User: The target is a DUF5776 domain-containing protein from Virgibacillus, possibly just one domain of it.

Target sequence: MIDPFLFTQLYGLNPLWTYHTADWNDKAVIVHKGEVFTVKKDKFPVGNGYMYQIKSGLYITANSSFVREFQK

Starting minibinder: SPELERLFAGLNHEEQVIAAMIIYIIESYRENGRPVDRGADEREYSPRQLEILRQIKGMSLEDLRRWIEENRELFKGHPRLFRYLLREIDEAL

Modelled complex:
Amino acid sequence: MIDPFLFTQLYGLNPLWTYHTADWNDKAVIVHKGEVFTVKKDKFPVGNGYMYQIKSGLYITANSSFVREFQK
Amino acid sequence: SPELERLFAGLNHEEQVIAAMIIYIIESYRENGRPVDRGADEREYSPRQLEILRQIKGMSLEDLRRWIEENRELFKGHPRLFRYLLREIDEAL
């Protein structure tokens, strides 16, 4: 269920891959530093790390070396 | 930077996290003149990555440069990344 009042955003601190599925090998596209993402699904474990699902349906790392959470 | 994007494209996620940890320190010096504690969430790191973070956290750029050279095996197969990181440190010194 998508909460219409969820305002969690992510700011890209470095270039980072997006992924088609929750799989570190399923790379989609690399995005620029400074890209902003809207969280669709909060972070969840994948292998030795964590991912978010973002609004587009793609996945990104939740690692704080790559993304910073902020609220609108 | 397009150069960093190309370098990251060739790394798996574990390697990217290590590179990002080092870059964070370099950028902290460039922006603030000193390291800034980012308050890392340890759940987001593998045991190996946490070990590395503990070693490099708070290092001077001179010590970080030396650490990278002493640990060049971490960058095995990625010589362009190795040179990039050393160059970025030299430019920040």
């Amino acid at each position: 269920m998508i909460d219409p009042f969820l305002f969690t955003q992510l700011y890209g601190l470095n270039p980072l891959w997006t992924y088609h599925t929750a799989d570190w090998n399923d790379k989609a596209v690399i995005v620029h530093k400074g890209e902003v993402f809207t969280v669709k699904k909060d972070k969840f474990p994948v292998g030795n790390g964590y991912m978010y699902q973002i609004k587009s349906g793609l996945y990104i790392t939740a690692n704080s070396s790559f993304v910073r959470e902020f609220q609108k | 930077s397009p150069e960093l994007e190309r370098l990251f494209a060739g790394l798996n996620h574990e390697e990217q996290v290590i590179a990002a940890m080092i870059i964070y320190i370099i950028e902290s010096y460039r922006e603030n003149g000193r390291p800034v504690d980012r308050g890392a969430d340890e759940r987001e790191y593998s045991p190996r990555q946490l070990e590395i973070l503990r070693q490099i956290k708070g290092m001077s750029l001179e010590d970080l440069r030396r650490w990278i050279e002493e640990n060049r095996e971490l960058f095995k197969g990625h010589p362009r990344l190795f040179r990039y990181l050393l160059r970025e440190i030299d430019e920040a010194l």

What is the site like?

Reply: It is mostly loops. The binder's first helix lies against target N14, P15 and H32, its second against target W24, S65 and F66, and a following loop reaches target K43, N63 and S64. All structures and binding effects here are a model's estimates, not measurements.

User: What does H13→S + Y45→N do to the binder?

Reply: It is predicted to weaken binding greatly, leaving no reliable pose. Binder H13, in the second helix, rests on target W24 and hydrogen-bonds to T61, while Y45, in the loop, lies against target N63 and bonds to S64 and S65. Smaller replacements probably cannot cover those surfaces, though either swap could be responsible.

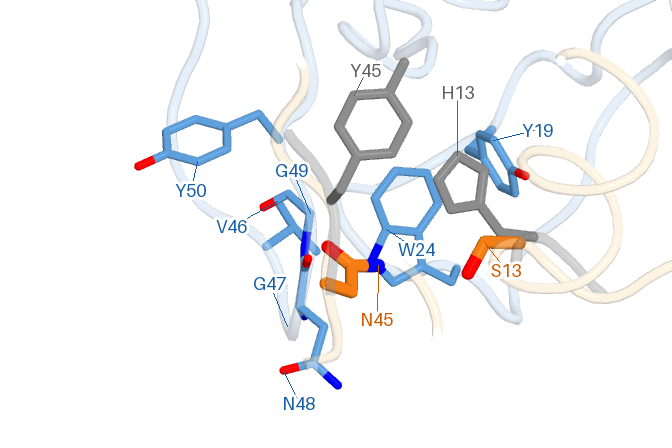
H13→S + Y45→N overlaid on the earlier pose near target Y19, W24 and Y50, with old side chains gray, new ones orange and target residues blue. The close-ups each come from a single predicted structure, whose polar contacts are dashed; the discussion ignores those that don't recur across predictions.

User: And R38→L + Y45→A, both in the loop?

Reply: This ranks far lower than the start, and the binder's placement becomes uncertain. Both original side chains hydrogen-bond to target S65, which neither leucine nor alanine can do. Alanine also lacks the ring that covers target N63.

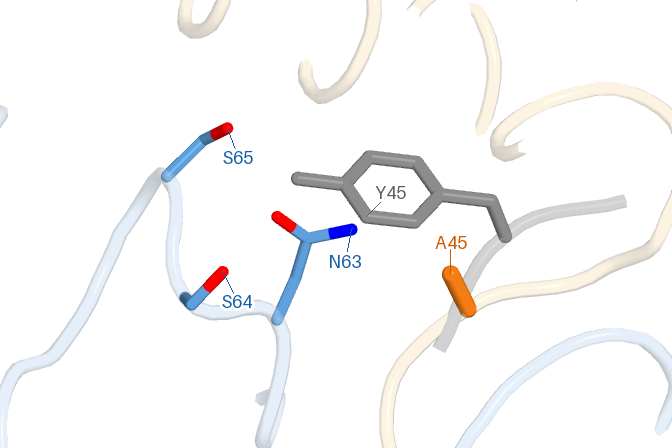
Y45→A with target N63, S64 and S65.

User: What about E14→T in the second helix?

Reply: It is computed to be unfavorable, with no dependable pose. Binder E14 only grazes target N48, so contacts explain little. Threonine's branched side chain may suit the helix less well.

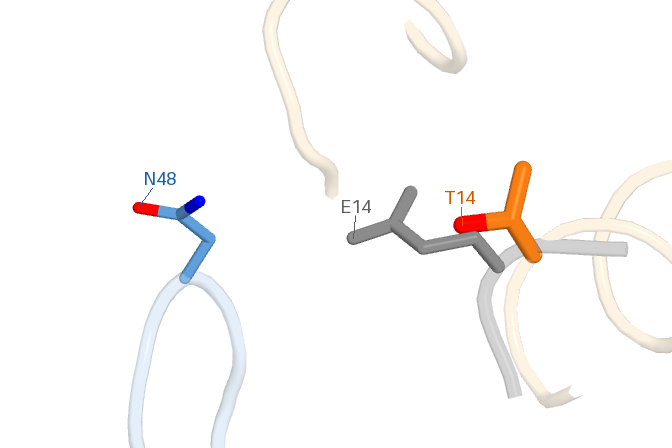
E14→T beside target N48.

User: How does M21→I + Y24→L fare, in the same helix?

Reply: Predicted affinity increases greatly, and this becomes the working design. Binder Y24 has no consistent target contact, whereas leucine settles against target L13 and S65. Position 21 just brushes S65 either way. Binder Y45 gains a hydrogen bond to target N63, while H13 loses its bond to target T61 and R38 leaves target S65. The leucine's new nonpolar contact is a plausible cause, but neither swap is tested alone.

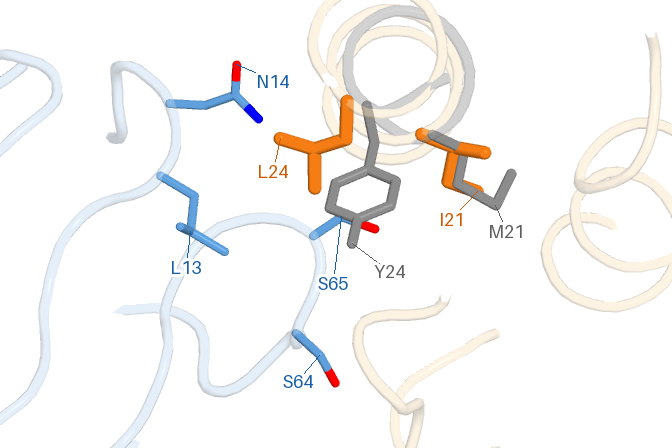
M21→I + Y24→L with target L13, N14, S64 and S65.

User: What happens with I23→R next door?

Reply: It is predicted to be tolerated, without a gain, so isoleucine stays. Where isoleucine skims target N14, arginine hydrogen-bonds to it and to the L13 backbone. It also brings a positive charge near target K33, which may cancel the benefit.

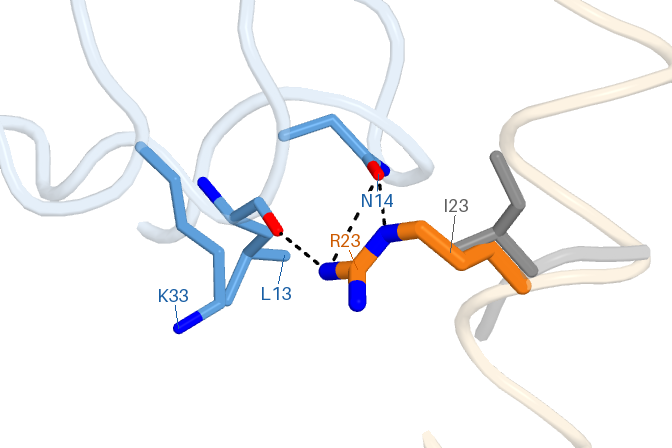
I23→R with target L13, N14 and K33.

User: And G39→K + E44→Q in the loop?

Reply: The pair ranks lower than the working design. Glutamine keeps backbone contacts around target N63 and S64 but loses glutamate's salt bridge to target K43. Lysine makes no lasting contact, and replacing the flexible glycine might strain the loop.

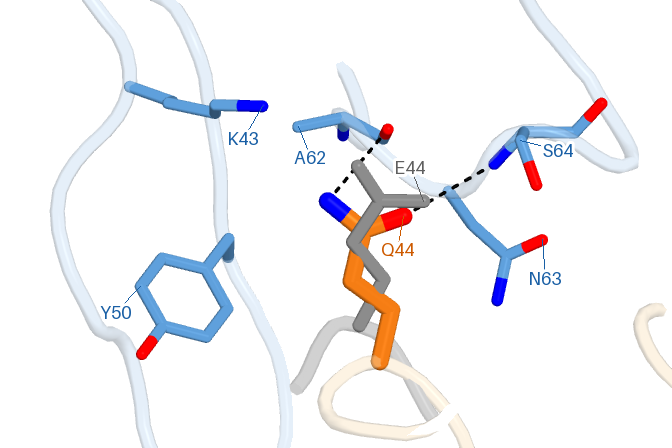
E44→Q with target K43, A62, N63 and S64.

User: What about H13→E + Q16→D in the second helix?

Reply: This is predicted to be severely damaging, and no clear pose emerges. Binder H13 and Q16 lie against target W24 and F66, respectively. Carboxylates are probably poor partners for those aromatic rings, and aspartate also tends to destabilize helices.

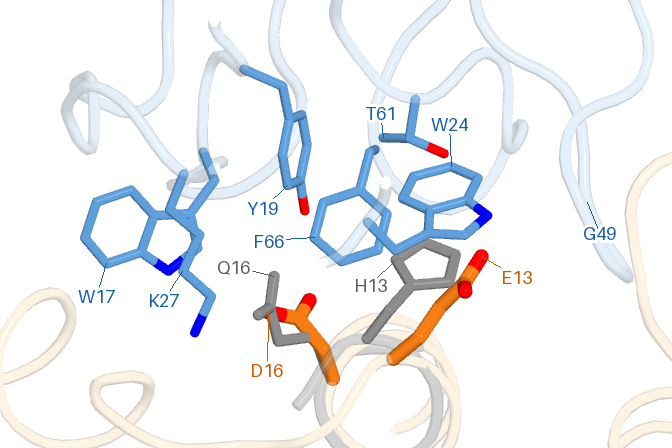
H13→E + Q16→D overlaid on the earlier pose, with target W17, W24, K27 and F66.

User: How about A20→N, a turn further along?

Reply: Predicted affinity decreases. Like alanine, asparagine touches target S65 and F66, and it adds hydrogen bonds to target N14 and the S65 backbone. But binder F8 loses target F66, and Y45 loses its bond to target S65. The larger side chain seems to displace useful neighbors.

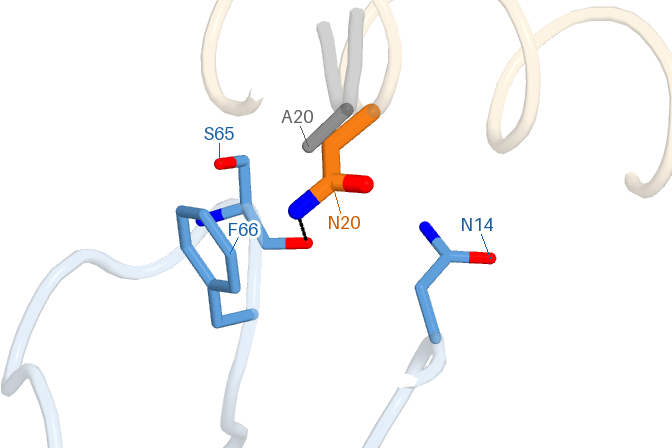
A20→N with target N14, S65 and F66.

User: What does F8→W + Y45→T do?

Reply: It is computed to be unfavorable. In the first helix, tryptophan keeps target P15 and F66 and bonds to the P15 backbone, but gives up phenylalanine's contact with N14. Threonine hardly reaches target N63 and loses tyrosine's hydrogen bonds. Either loss could matter.

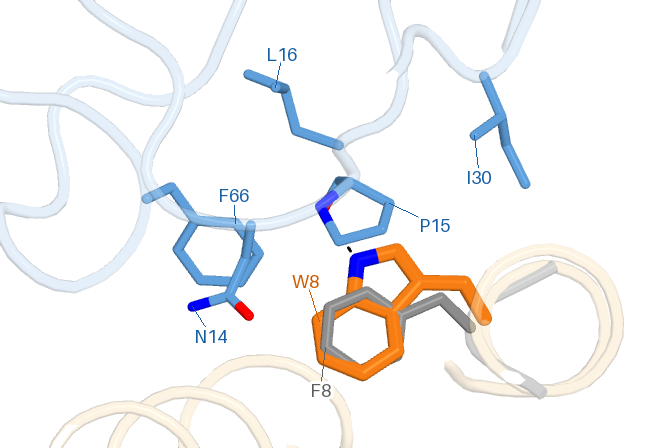
F8→W with target N14, P15, I30 and F66.

User: And E44→A alone?

Reply: The ranking is essentially unchanged, and glutamate stays. Alanine loses the salt bridge to target K43 and the bonds to S64, yet keeps its packing and backbone bond with N63. Binder D41 and Y45 pick up contacts with target S64, perhaps compensating. So the lost salt bridge alone is unlikely to explain the earlier G39→K + E44→Q result.

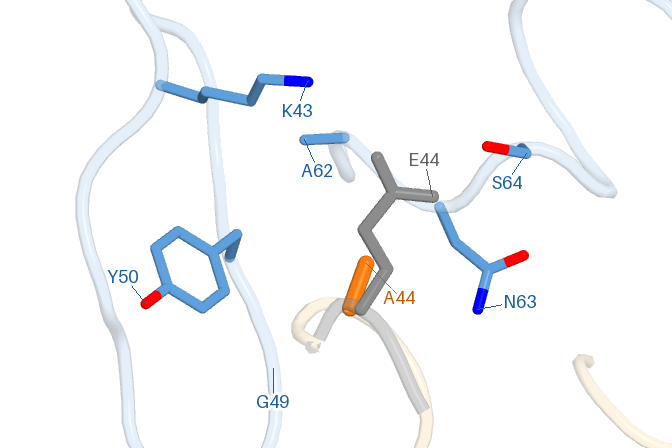
E44→A with target K43, N63 and S64.

User: What about F8→L + I23→L?

Reply: The variant is predicted to weaken binding. Binder F8 spans target N14, P15 and F66, while leucine reaches only P15. Position 23 stays in marginal contact with target N14, so the missing ring is the likelier cause.

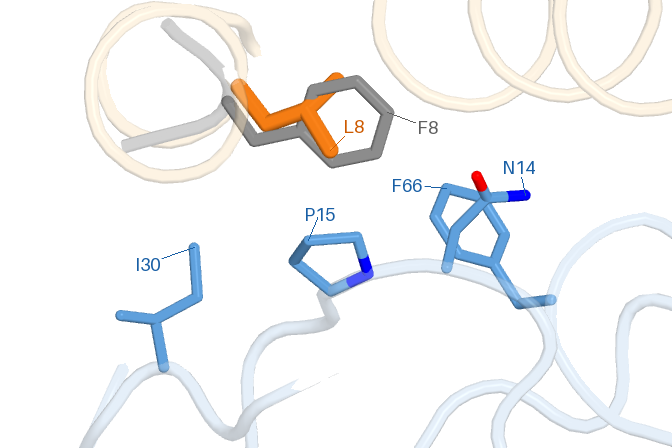
F8→L with target N14, P15 and F66.

User: How does E27→R in the second helix fare?

Reply: It ranks lower. Glutamate forms a salt bridge with target K33, and arginine puts a like charge there instead. New hydrogen bonds to target N14 and the L13 backbone apparently do not make up for that.

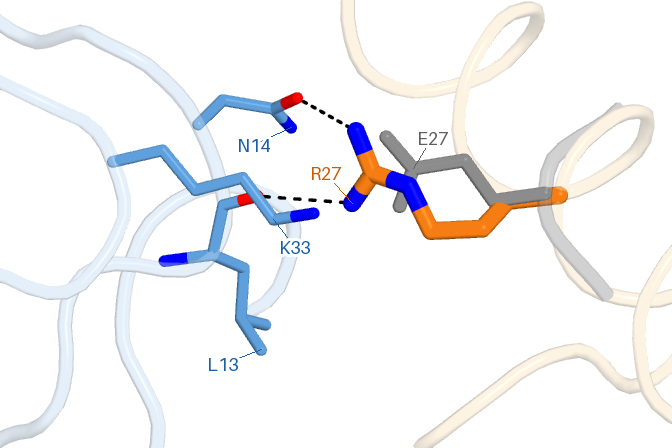
E27→R with target L13, N14 and K33.

User: And V17→A + I21→F in that helix?

Reply: Predicted affinity decreases. Binder V17 sits against target N63 and F66, which alanine scarcely reaches. Phenylalanine, like isoleucine, only grazes target S65, so its bulk seems to replace none of the lost packing.

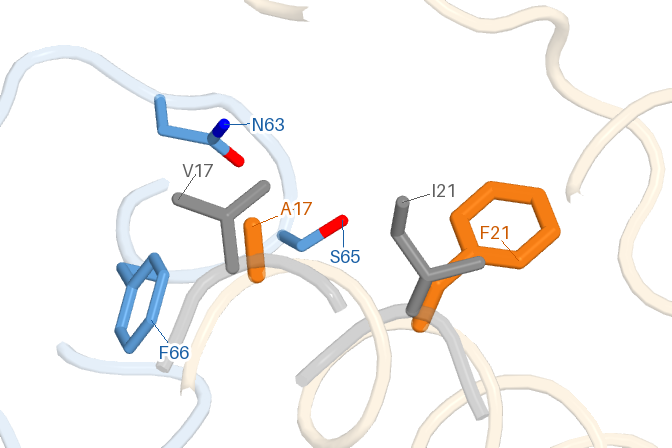
V17→A + I21→F with target N63, S65 and F66.

User: What happens with H13→E + R38→I?

Reply: It is computed to be highly unfavorable, with the pose unresolved. By now binder R38 offers only a like charge near target R68, so removing it should cost little at the interface. Suspicion falls on losing histidine's contact with target W24, although isoleucine could also disturb the loop.

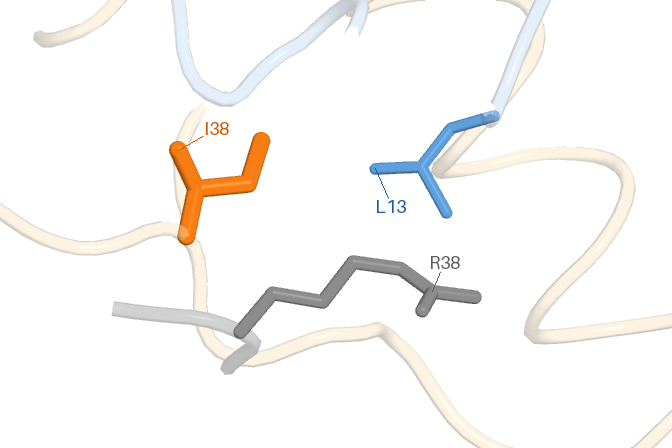
R38→I overlaid on the earlier pose, near target L13.

User: What about N32→Y + I68→V, in the second and fourth helices?

Reply: This is predicted to be advantageous, and both swaps join the working design. Neither position holds a target contact before or after, and the only addition is binder E44 touching target A62. The contacts do not really explain the gain, which may come from within the binder's fold.

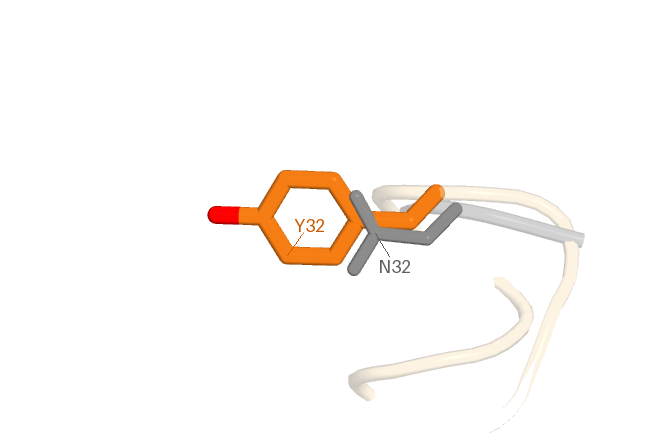
N32→Y, with no target residue close enough to draw.

User: And E5→D + E44→A?

Reply: The pair ranks lower than the new working design. In the first helix, aspartate keeps glutamate's contacts with target P15 and H32. Alanine loses target K43, A62 and S64. Since E44→A is neutral in the earlier design, the cost may lie with aspartate, the combination or the changed background.

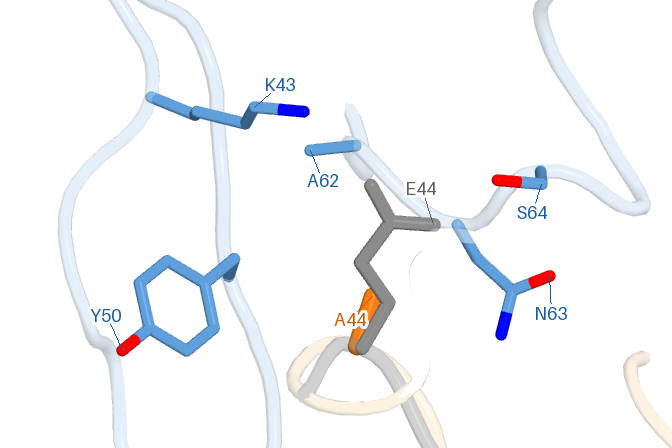
E44→A with target K43, A62, N63 and S64.

User: How about H13→K + E44→Y?

Reply: Predicted affinity falls sharply, and the binder has no trustworthy placement. Lysine removes the ring lying on target W24 and T61. Tyrosine removes the charge facing target K43 and may crowd the loop. Their effects cannot be separated.

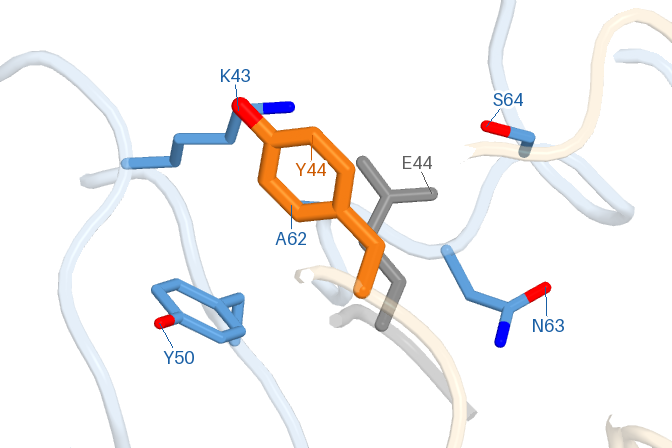
E44→Y overlaid on the earlier pose, with target K43, Y50, N63 and S64.

User: What does Q16→N + D41→S do?

Reply: It is predicted to be tolerated, ranking about level, and is not kept. Binder Q16 now only brushes target W17, K27 and F66, whereas asparagine rests on F66. In the loop, serine trades the salt bridge with target K43 for a backbone bond to S64, and binder E44 and Y45 lose hydrogen bonds. Gains and losses may balance.

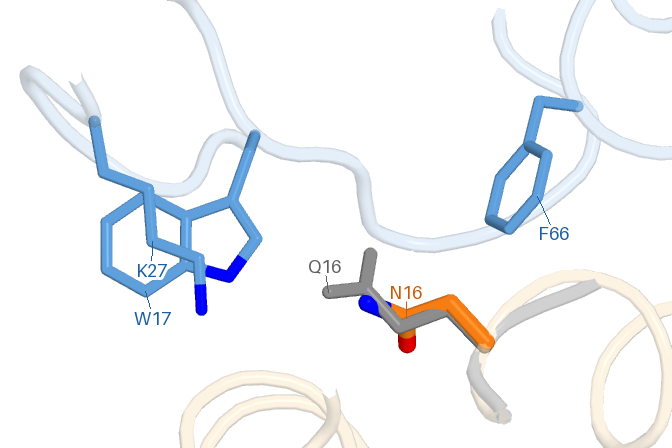
Q16→N with target W17, K27 and F66.

User: And Q16→A?

Reply: It is predicted to strengthen binding greatly, and it is kept. Alanine fits against target F66, and the backbone of binder A9 gains a hydrogen bond to target W17. Asparagine also reaches F66, so that contact may not be the whole explanation. A small, helix-favoring side chain plausibly lets the surfaces come closer.

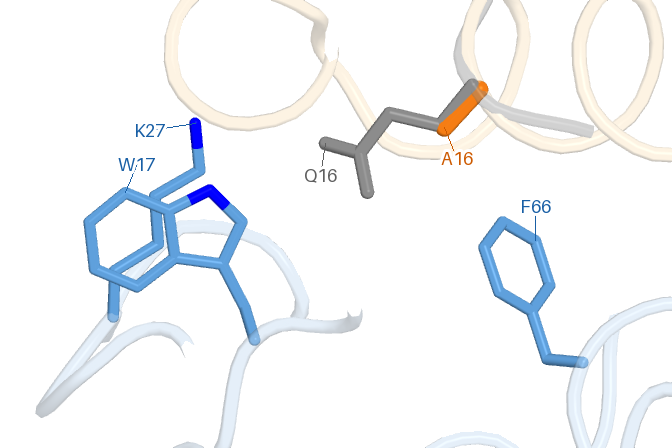
Q16→A with target W17, K27 and F66.

User: Which design is best overall, and what does this target want?

Reply: The best carries Q16→A + M21→I + Y24→L + N32→Y + I68→V. It ranks far higher than the start, with a confidently predicted interface.

Final sequence: SPELERLFAGLNHEEAVIAAIIILIIESYREYGRPVDRGADEREYSPRQLEILRQIKGMSLEDLRRWVEENRELFKGHPRLFRYLLREIDEAL

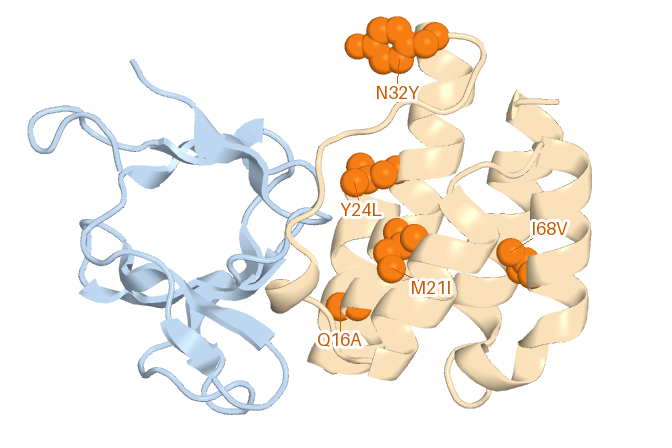
The final complex, with the target pale blue, the binder pale orange and side chains that differ from the start as orange spheres.

The predictions favor close nonpolar packing around target P15, L13 and F66. On the binder, that means phenylalanine at 8, alanine at 16 and 20, valine at 17 and leucine at 24. They also favor keeping H13 against target W24 and Y45 against target N63 and S65. Every variant replacing either ranks lower, though always with a second swap. Of the binder's residues in these groups, only 16 and 20 are tested singly.

An acidic residue at binder 27 suits target K33, while the individual salt bridges to target K43 look more dispensable. The predictions argue against reversing the charge at 27, putting threonine at 14, or crowding target F66 with larger polar side chains, even when they add hydrogen bonds.